An antibody Fv against a Eubacteriales carrier domain

An aspartate on one helix of the target lay where the antibody's heavy and light chains met, hydrogen-bonded to both. The target was a carrier domain-containing protein from Eubacteriales. All structures and binding effects described here were computed rather than measured, and they may be mistaken.

Target sequence: MRPGTPDPGISALSAKKEAYLMQLSDDVILNLIASVCGTPRALEDGVDLIESGLMDSLARITLFEGLEDLGVELSPTQLSPDALRSARSILAAVREAL

Starting Fv: VH: EVQLQQSGPVLVKPGASVKISCKASGYTFTSFVIHWVRQSNGKSLEWIGRIRPSKGKTSYKHNFKDKASLTVDKSSSTAYMELHSLTSEDSAVYYCARFLPLYWGQGTTLTVSS VL: QAVVTQESALTTSPGETVTLTCRSSTGAVATRALANWVQEKPDHLFTGLIAGTSYRLPGVPARFSGSLIGDKAALTITGAQTEDEAIYFCALLFNRRYVFGGGTKLTVL

Backbone model:
């Protein structure tokens, strides 16, 4: 490697920072949940996403598609039925899959 | 650095098939879906389909189901798109992308000419 | 089948705020779909800006923001710069499919 080439450490730092901000932030996952449910109320404590109708079949499909694009390989059959009832339980399931 | 490096431009006659490659580097290839998109002259982007490299699962836009075949080679971290029965209407720049719209390949120009 | 519509062209000046919109032909899809925004600059340079309707991707200048306005997804550039002259595409993810808009050519004079 010639002395005049760009320092590889700069590229590695940029890639590491990007990956950290993109894939692991709780805010990214929570934003995704609110978007597929169509309201930030989906993130409030005490809201049951199933009983309220916010996490309907279309919202679930879109959630898993969005997670997959983020690199989270989480099959709908791998979640307990109760995991989809709150934003907190969804976030926990995503973290476990990482 | 995340990179998607595509194969070079292709000139073929109508009726031919071609295979475009998309080599990924800088990340774990099997962790992300690869999408394929094309941009025809003077037209918007068209989504063609996607492939999940971990299991090879594919999904296509209906009008591309018989036109495109998506595969991966996990050992080389490379995604492939084969295009069949080409006509002049298939002339376009073809892109692979990870996490649409985050990382795009540089594009592969396909020209189908008599 | 859903059609995604964007303004064909917009013109702005440096320092001005401009908003680009993205609407599905079925209306309500835009409020439940995930809207992504990508910038195309000359020589086929595509750069992601916004994912998940409002999440600004790392490295994207803070002047870019994504939101919902009524039944439309919106990309707002607050304080446009001359280097923002580009074509901007939205893509809506809904029911396992991405649908691209026709793109908006933004001119900054």
């Amino acid at each position: 490697m010639r002395p005049g080439t760009p320092d590889p450490g700069i590229s590695a730092l940029s890639a590491k920072k990007e990956a950290y901000l993109m894939q692991l932030s709780d805010d990214v996952i929570l934003n995704l949940i609110a978007s597929v449910c169509g309201t930030p109320r989906a993130l409030e404590d005490g809201v049951d996403l199933i009983e309220s109708g916010l996490m309907d079949s279309l919202a679930r499909i879109t959630l898993f598609e969005g997670l997959e694009d983020l690199g989270v390989e989480l099959s709908p059959t791998q979640l307990s039925p109760d995991a989809l009832r709150s934003a907190r339980s969804i976030l926990a399931a995503v973290r476990e899959a990482l | 650095e995340v990179q998607l490096q595509q194969s070079g431009p292709v000139l073929v006659k109508p009726g031919a098939s071609v295979k475009i490659s998309c080599k990924a580097s800088g990340y774990t290839f099997t962790s992300f879906v690869i999408h394929w998109v094309r941009q025809s002259n003077g037209k918007s982007l068209e989504w063609i389909g996607r492939i999940r490299p971990s299991k090879g699962k594919t999904s296509y836009k209906h009008n591309f189901k018989d036109k495109a075949s998506l595969t991966v080679d996990k050992s080389s971290s490379t995604a492939y798109m084969e295009l069949h029965s080409l006509t002049s209407e298939d002339s376009a720049v073809y892109y692979c992308a990870r996490f649409l719209p985050l990382y795009w390949g540089q594009g592969t120009t396909l020209t189908v000419s008599s | 089948q859903a059609v995604v519509t964007q303004e064909s062209a917009l013109t702005t000046s440096p320092g001005e705020t401009v908003t680009l919109t993205c609407r599905s032909s079925t209306g309500a899809v835009a409020t439940r779909a995930l809207a992504n925004w990508v910038q195309e600059k000359p020589d086929h340079l595509f750069t992601g800006l916004i994912a998940g309707t409002s999440y600004r991707l790392p490295g994207v200048p803070a002047r870019f923001s994504g939101s919902l306005i009524g039944d439309k997804a919106a990309l707002t550039i607050t304080g446009a710069q001359t280097e923002d002259e580009a074509i901007y595409f939205c893509a809506l993810l809904f029911n396992r499919r991405y649908v691209f808009g026709g793109g908006t050519k933004l001119t900054v004079l």

Numbering is sequential along each chain. Binder residues are marked heavy or light, and unmarked residues belong to the target. The central aspartate, D69, was held by heavy H35 and light Y98. Heavy R50 and R52 paired with the acidic cluster of E65, E68 and E73, while light R32 paired with D56. Each variant was compared with the reference, meaning the best design so far.

Heavy S31H + light Y55V + light P58I was predicted to weaken binding. Heavy H31 reached K17 and light I58 reached Y20, while light V55 still touched V28. The contacts gave no clear explanation, although valine offers less surface than an aromatic ring.

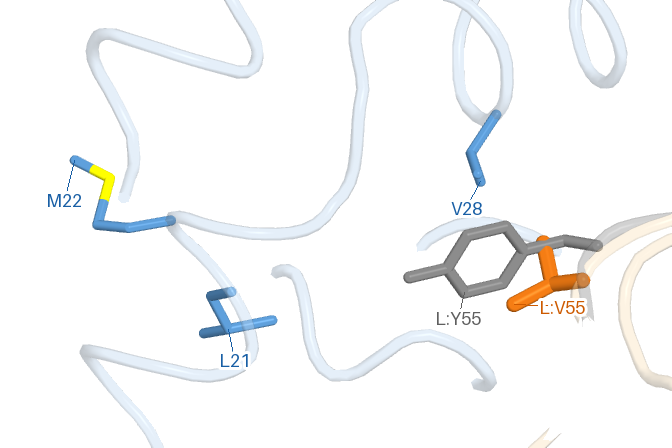
Light Y55V near target L21, M22 and V28, with the old side chain gray, the new one orange and the target blue. In every panel, a dashed line is a polar contact in that particular model; a bond that most other predictions lack is treated as absent in the text.

Carrying heavy R50S + light R32Y + light R96S, the binder was predicted to bind far worse than the reference, and no reliable pose emerged. Heavy R50 had formed salt bridges with E65 and E68, light R32 had paired with D56, and light R96 had lain against I61 and E65. Stripping so much positive charge from an acidic site was a plausible cause.

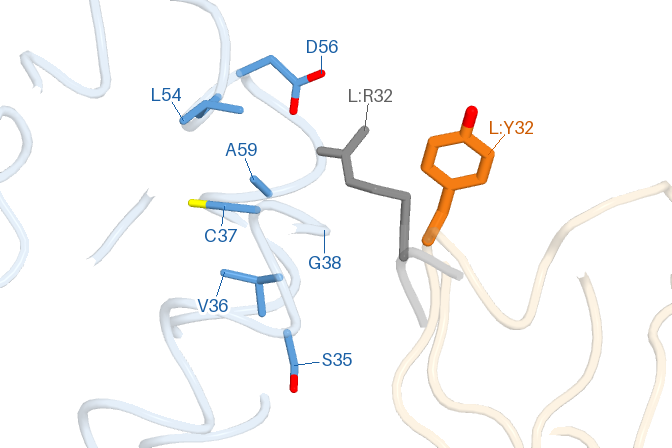
Light R32Y, laid onto the earlier pose, near target V36 and D56.

The heavy R50V + heavy Y103F + light R32S variant was expected to leave the binder much less able to bind, again without a dependable pose. Heavy Y103 had made no steady contact, so suspicion fell on the lost salt bridges of heavy R50 and light R32.

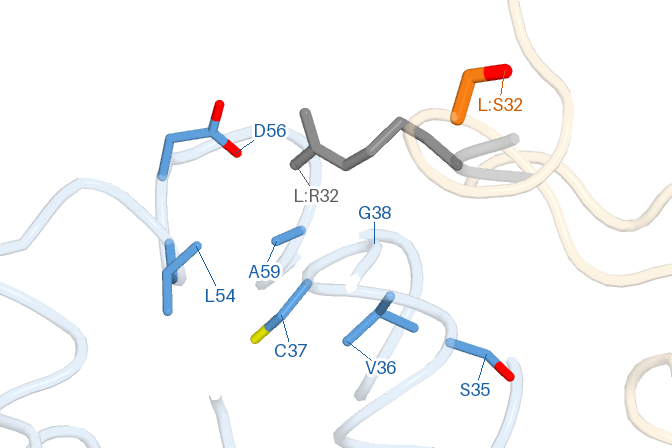
Light R32S, laid onto the earlier pose, near target V36 and D56.

Heavy S31K + heavy F99Y + light L34I improved predicted binding and became the reference. Light I34 kept the leucine's nonpolar contacts with L32, V36 and T62. Heavy Y99 packed against L70 but no longer D69, and heavy K31 only grazed the target. The pose shifted, letting light T53 and S54 hydrogen-bond to S35 and N31. The gain may have come from this reseating, and no single substitution could be credited.

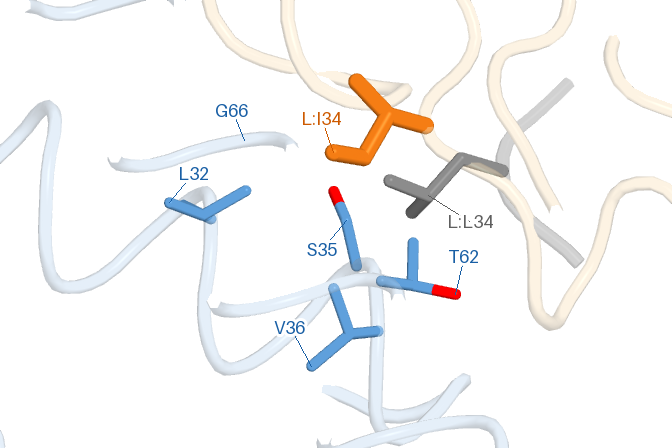
Light L34I near target L32, V36 and T62.

With heavy F32W + heavy R52M + light T53K, the binder was predicted to bind worse than the reference. Heavy W32 traded G71 for Y20, and light K53 bonded to the backbone of S35. Heavy M52 rested against E68 and E73 without the arginine's salt bridges, perhaps leaving those carboxylates short of a polar partner.

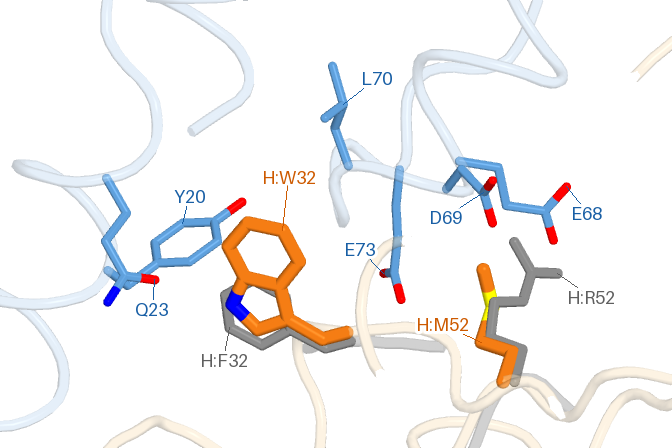
Heavy F32W + heavy R52M near target Y20, E68, L70 and E73, with the old binder laid onto the new pose.

The heavy F32H + heavy R52K + light Y55N variant was modelled as much less able to bind, and its placement was uncertain. Heavy F32 had covered L70 and G71, and light Y55 had covered V28 and N31. More polar replacements probably suited these patches poorly, and lysine may not have reproduced the salt bridges of heavy R52.

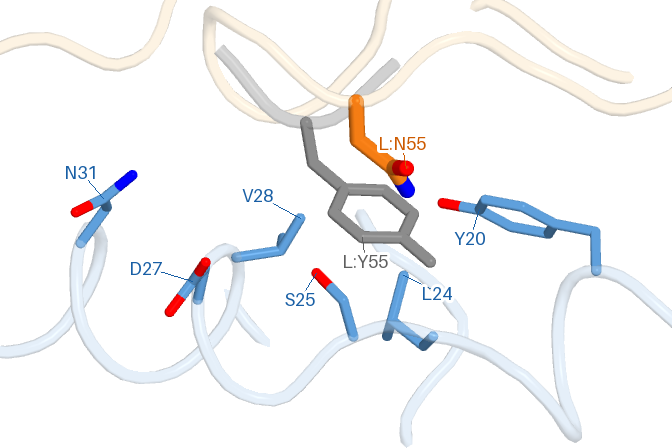
Light Y55N near target D27, V28 and N31.

Heavy R52A + heavy S54H + heavy L102D sharply weakened predicted binding and gave no trustworthy pose. Alanine could not pair with E68 or E73, and aspartate put a charge where heavy L102 had packed against K16 and A19. Either could have mattered, whereas heavy S54 had only brushed E73.

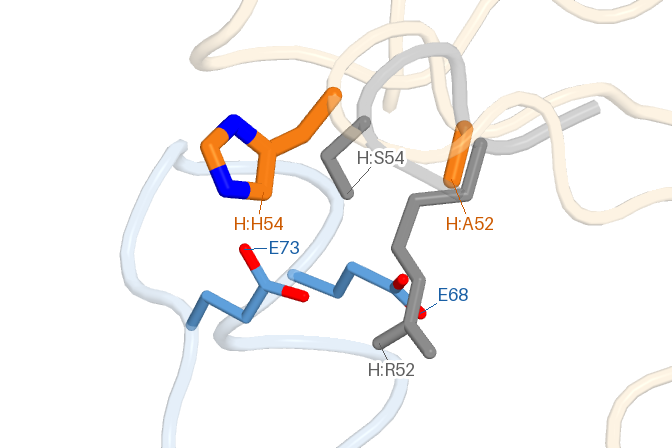
Heavy R52A + heavy S54H, laid onto the earlier pose, near target E68 and E73.

Carrying heavy L102N + light S54R + light L93G, the binder was expected to bind far worse, with no settled pose. The substitutions removed the leucines lying against K16, A19 and E65, and put a bulky side chain where light S54 had bonded to N31. Lost packing and crowding were both possible causes.

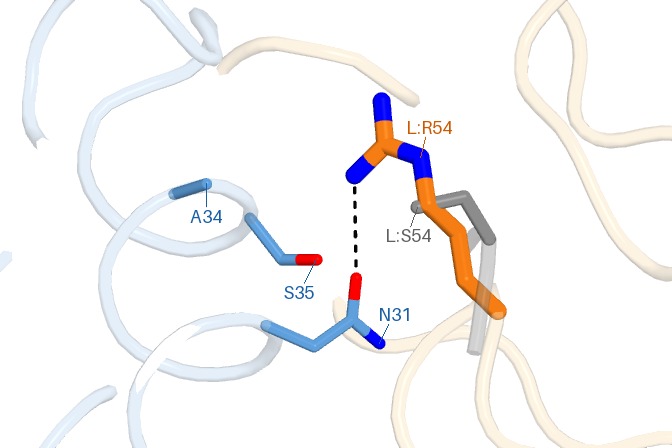
Light S54R near target N31, A34 and S35.

The heavy Y27I + light R96L + light Y98W variant was predicted to leave the binder far less able to bind, and it could not be placed reliably. Heavy Y27 had hardly touched Y20. Leucine could not maintain the salt bridge from light R96 to E65, and tryptophan lacked the hydroxyl that light Y98 had offered D69.

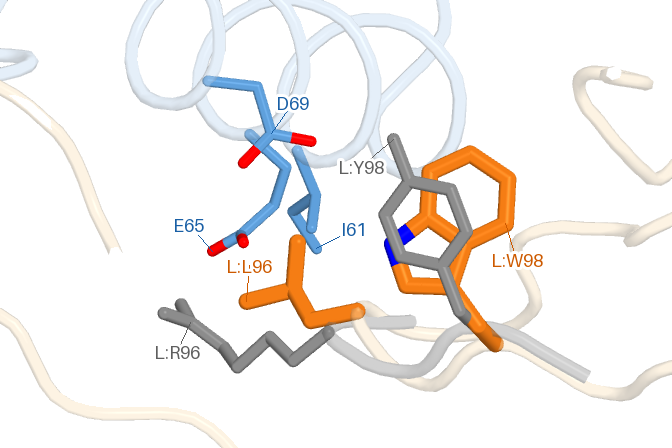
Light R96L + light Y98W, laid onto the earlier pose, near target I61, E65 and D69.

Heavy R52N + light T53I + light Y55F was predicted to improve binding and became the reference. Heavy N52 gave up the salt bridges but hydrogen-bonded to E68, so a charge was not required there. Light I53 packed against A34 and S35, bonding to S35 through its own backbone, and light F55 spread across D27, V28 and N31. As the pose shifted, heavy Y99 gained a hydrogen bond to the backbone of Q23. Broader packing may have outweighed the lost charge.

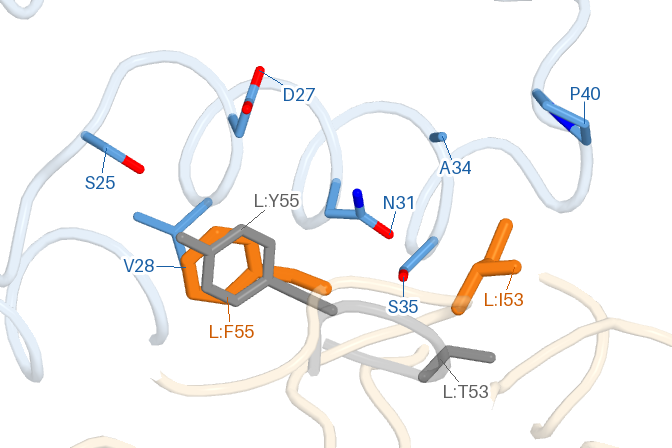
Light Y55F + light T53I near target D27, V28, N31, A34 and S35.

With light R32S + light F55R + light Y98R, the binder was computed to bind far worse than the reference, and no credible pose remained. Light R32 had lain along L58 and A59 while pairing with D56, a span beyond serine's reach. The ring over V28 and the tyrosine bonded to D69 also disappeared. Adding arginines evidently did not suffice, even on this acidic target.

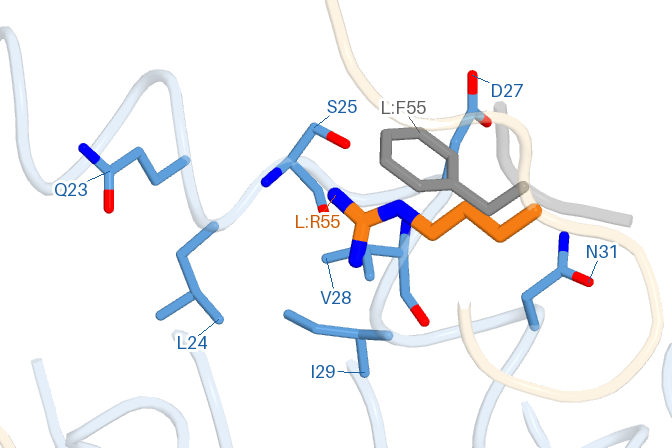
Light F55R, laid onto the earlier pose, near target D27, V28 and N31.

The heavy R50K + heavy R98L + light L93I variant was expected to be much less able to bind. Heavy K50 preserved the salt bridges to E65 and E68, but heavy L98 lost the hydrogen bond to Q23, and light I93 withdrew from E65 and barely reached T62. The pose moved and heavy Y99 also left Q23, suggesting that charge pairing could not make up for lost fit elsewhere.

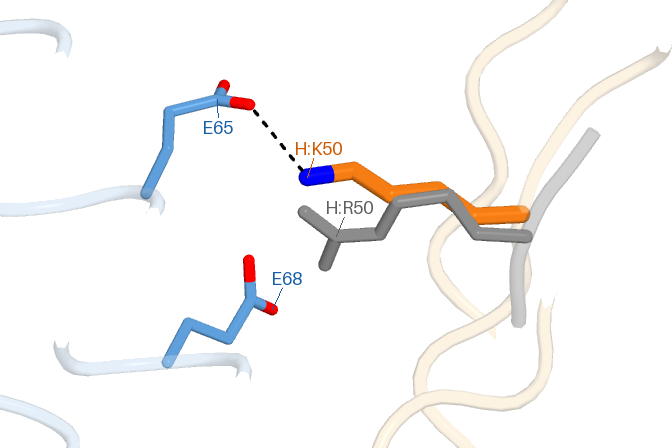
Heavy R50K near target E65 and E68.

Heavy Y99W + heavy L100V + light F55M greatly weakened predicted binding. In a shifted pose, heavy W99 lost Q23 and L70, heavy V100 lost the backbone hydrogen bond to D69, and light M55 gave up D27 and N31 while reaching Y20. The side chains remained largely nonpolar, so shape and hydrogen bonding probably mattered.

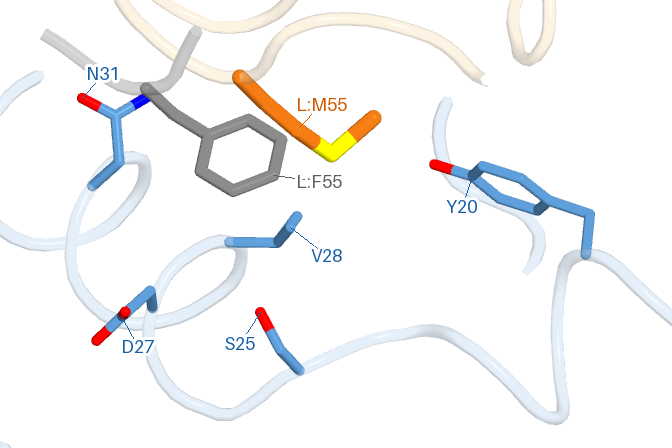
Light F55M near target Y20, D27, V28 and N31.

Carrying heavy V33I + heavy P101V + light R96G, the binder was predicted to bind better and became the reference. Heavy I33 kept its packing on E68 and D69 and added a hydrogen bond between its backbone and that of D69. Light G96 gave up I61 but bonded to E65 through its backbone, showing that arginine was dispensable here. Heavy position 101 made no steady contact before or after, so any effect was presumably indirect.

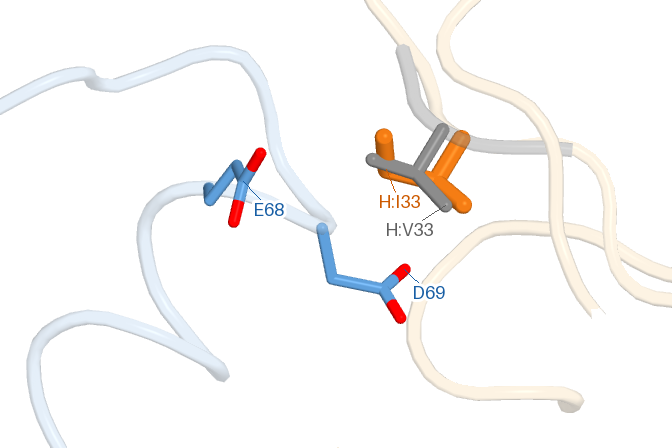
Heavy V33I near target E68 and D69.

The heavy N52K + light A30V + light F55N variant was predicted to leave the binder much less able to bind. Heavy K52 gained a salt bridge to E68, and light V30 lost only glancing contacts. Light N55 retained V28 but lost D27 and N31, while heavy K31 and I33 lost their backbone bonds. The new ion pair apparently could not offset these losses.

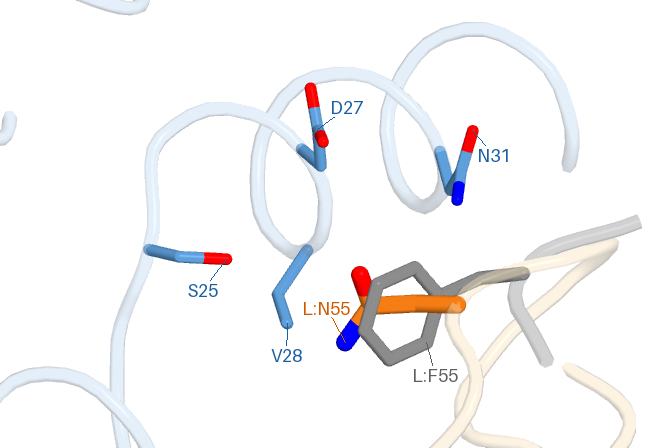
Light F55N near target D27, V28 and N31.

Heavy Y27R + heavy K31R + light F55Y had little effect on predicted binding, and the reference was kept. Light Y55 preserved the ring's contacts and added a hydrogen bond to S25. Heavy R27 made no steady contact, and heavy R31 lost Y20 and the backbone bond to G71. Gains and losses may have cancelled.

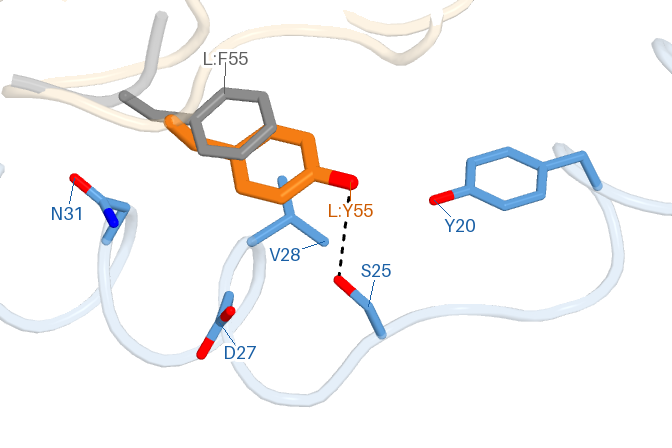
Light F55Y near target S25, D27, V28 and N31.

With light A30I + light A33S + light F94G, the binder was expected to bind about as well as the reference, which again stayed. These positions only skimmed the target around S35, V36, T62 and E65, before and after, which probably explained their tolerance.

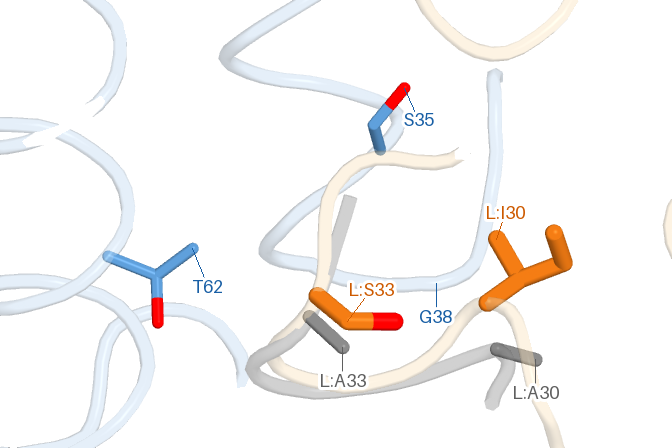
Light A33S + light A30I near target S35, G38 and T62.

The best design carried heavy S31K + V33I + R52N + F99Y + P101V and light L34I + T53I + Y55F + R96G. It was predicted to bind far better than the starting Fv, with a confidently modelled interface.

Final Fv: VH: EVQLQQSGPVLVKPGASVKISCKASGYTFTKFIIHWVRQSNGKSLEWIGRINPSKGKTSYKHNFKDKASLTVDKSSSTAYMELHSLTSEDSAVYYCARYLVLYWGQGTTLTVSS VL: QAVVTQESALTTSPGETVTLTCRSSTGAVATRAIANWVQEKPDHLFTGLIAGISFRLPGVPARFSGSLIGDKAALTITGAQTEDEAIYFCALLFNGRYVFGGGTKLTVL

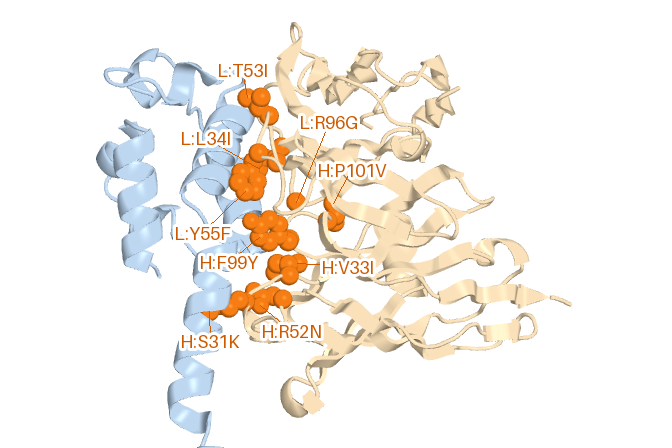
The final complex, with the target pale blue, the binder pale orange and side chains that differ from the start as orange spheres.

The predictions favored arginines at light 32, facing D56, and heavy 50, facing E68. Around D69 and L70 they favored the hydrogen bond from heavy H35 and packing from heavy F32, I33 and L100, with heavy R98 and Y99 bonding to Q23. On the light chain they favored phenylalanine or tyrosine at 55 over V28, isoleucines at 34 and 53 against L32, V36, A34 and S35, a small polar residue at 54 beside N31, and leucine at 93 against E65.

Heavy 52 accepted asparagine and light 96 accepted glycine, so not every acidic residue needed a countercharge. The changes to avoid were removing the arginine at light 32 or heavy 50, making light 55 nonaromatic, and replacing light Y98 or heavy L102. Because substitutions always came in groups, each of these preferences remains an inference.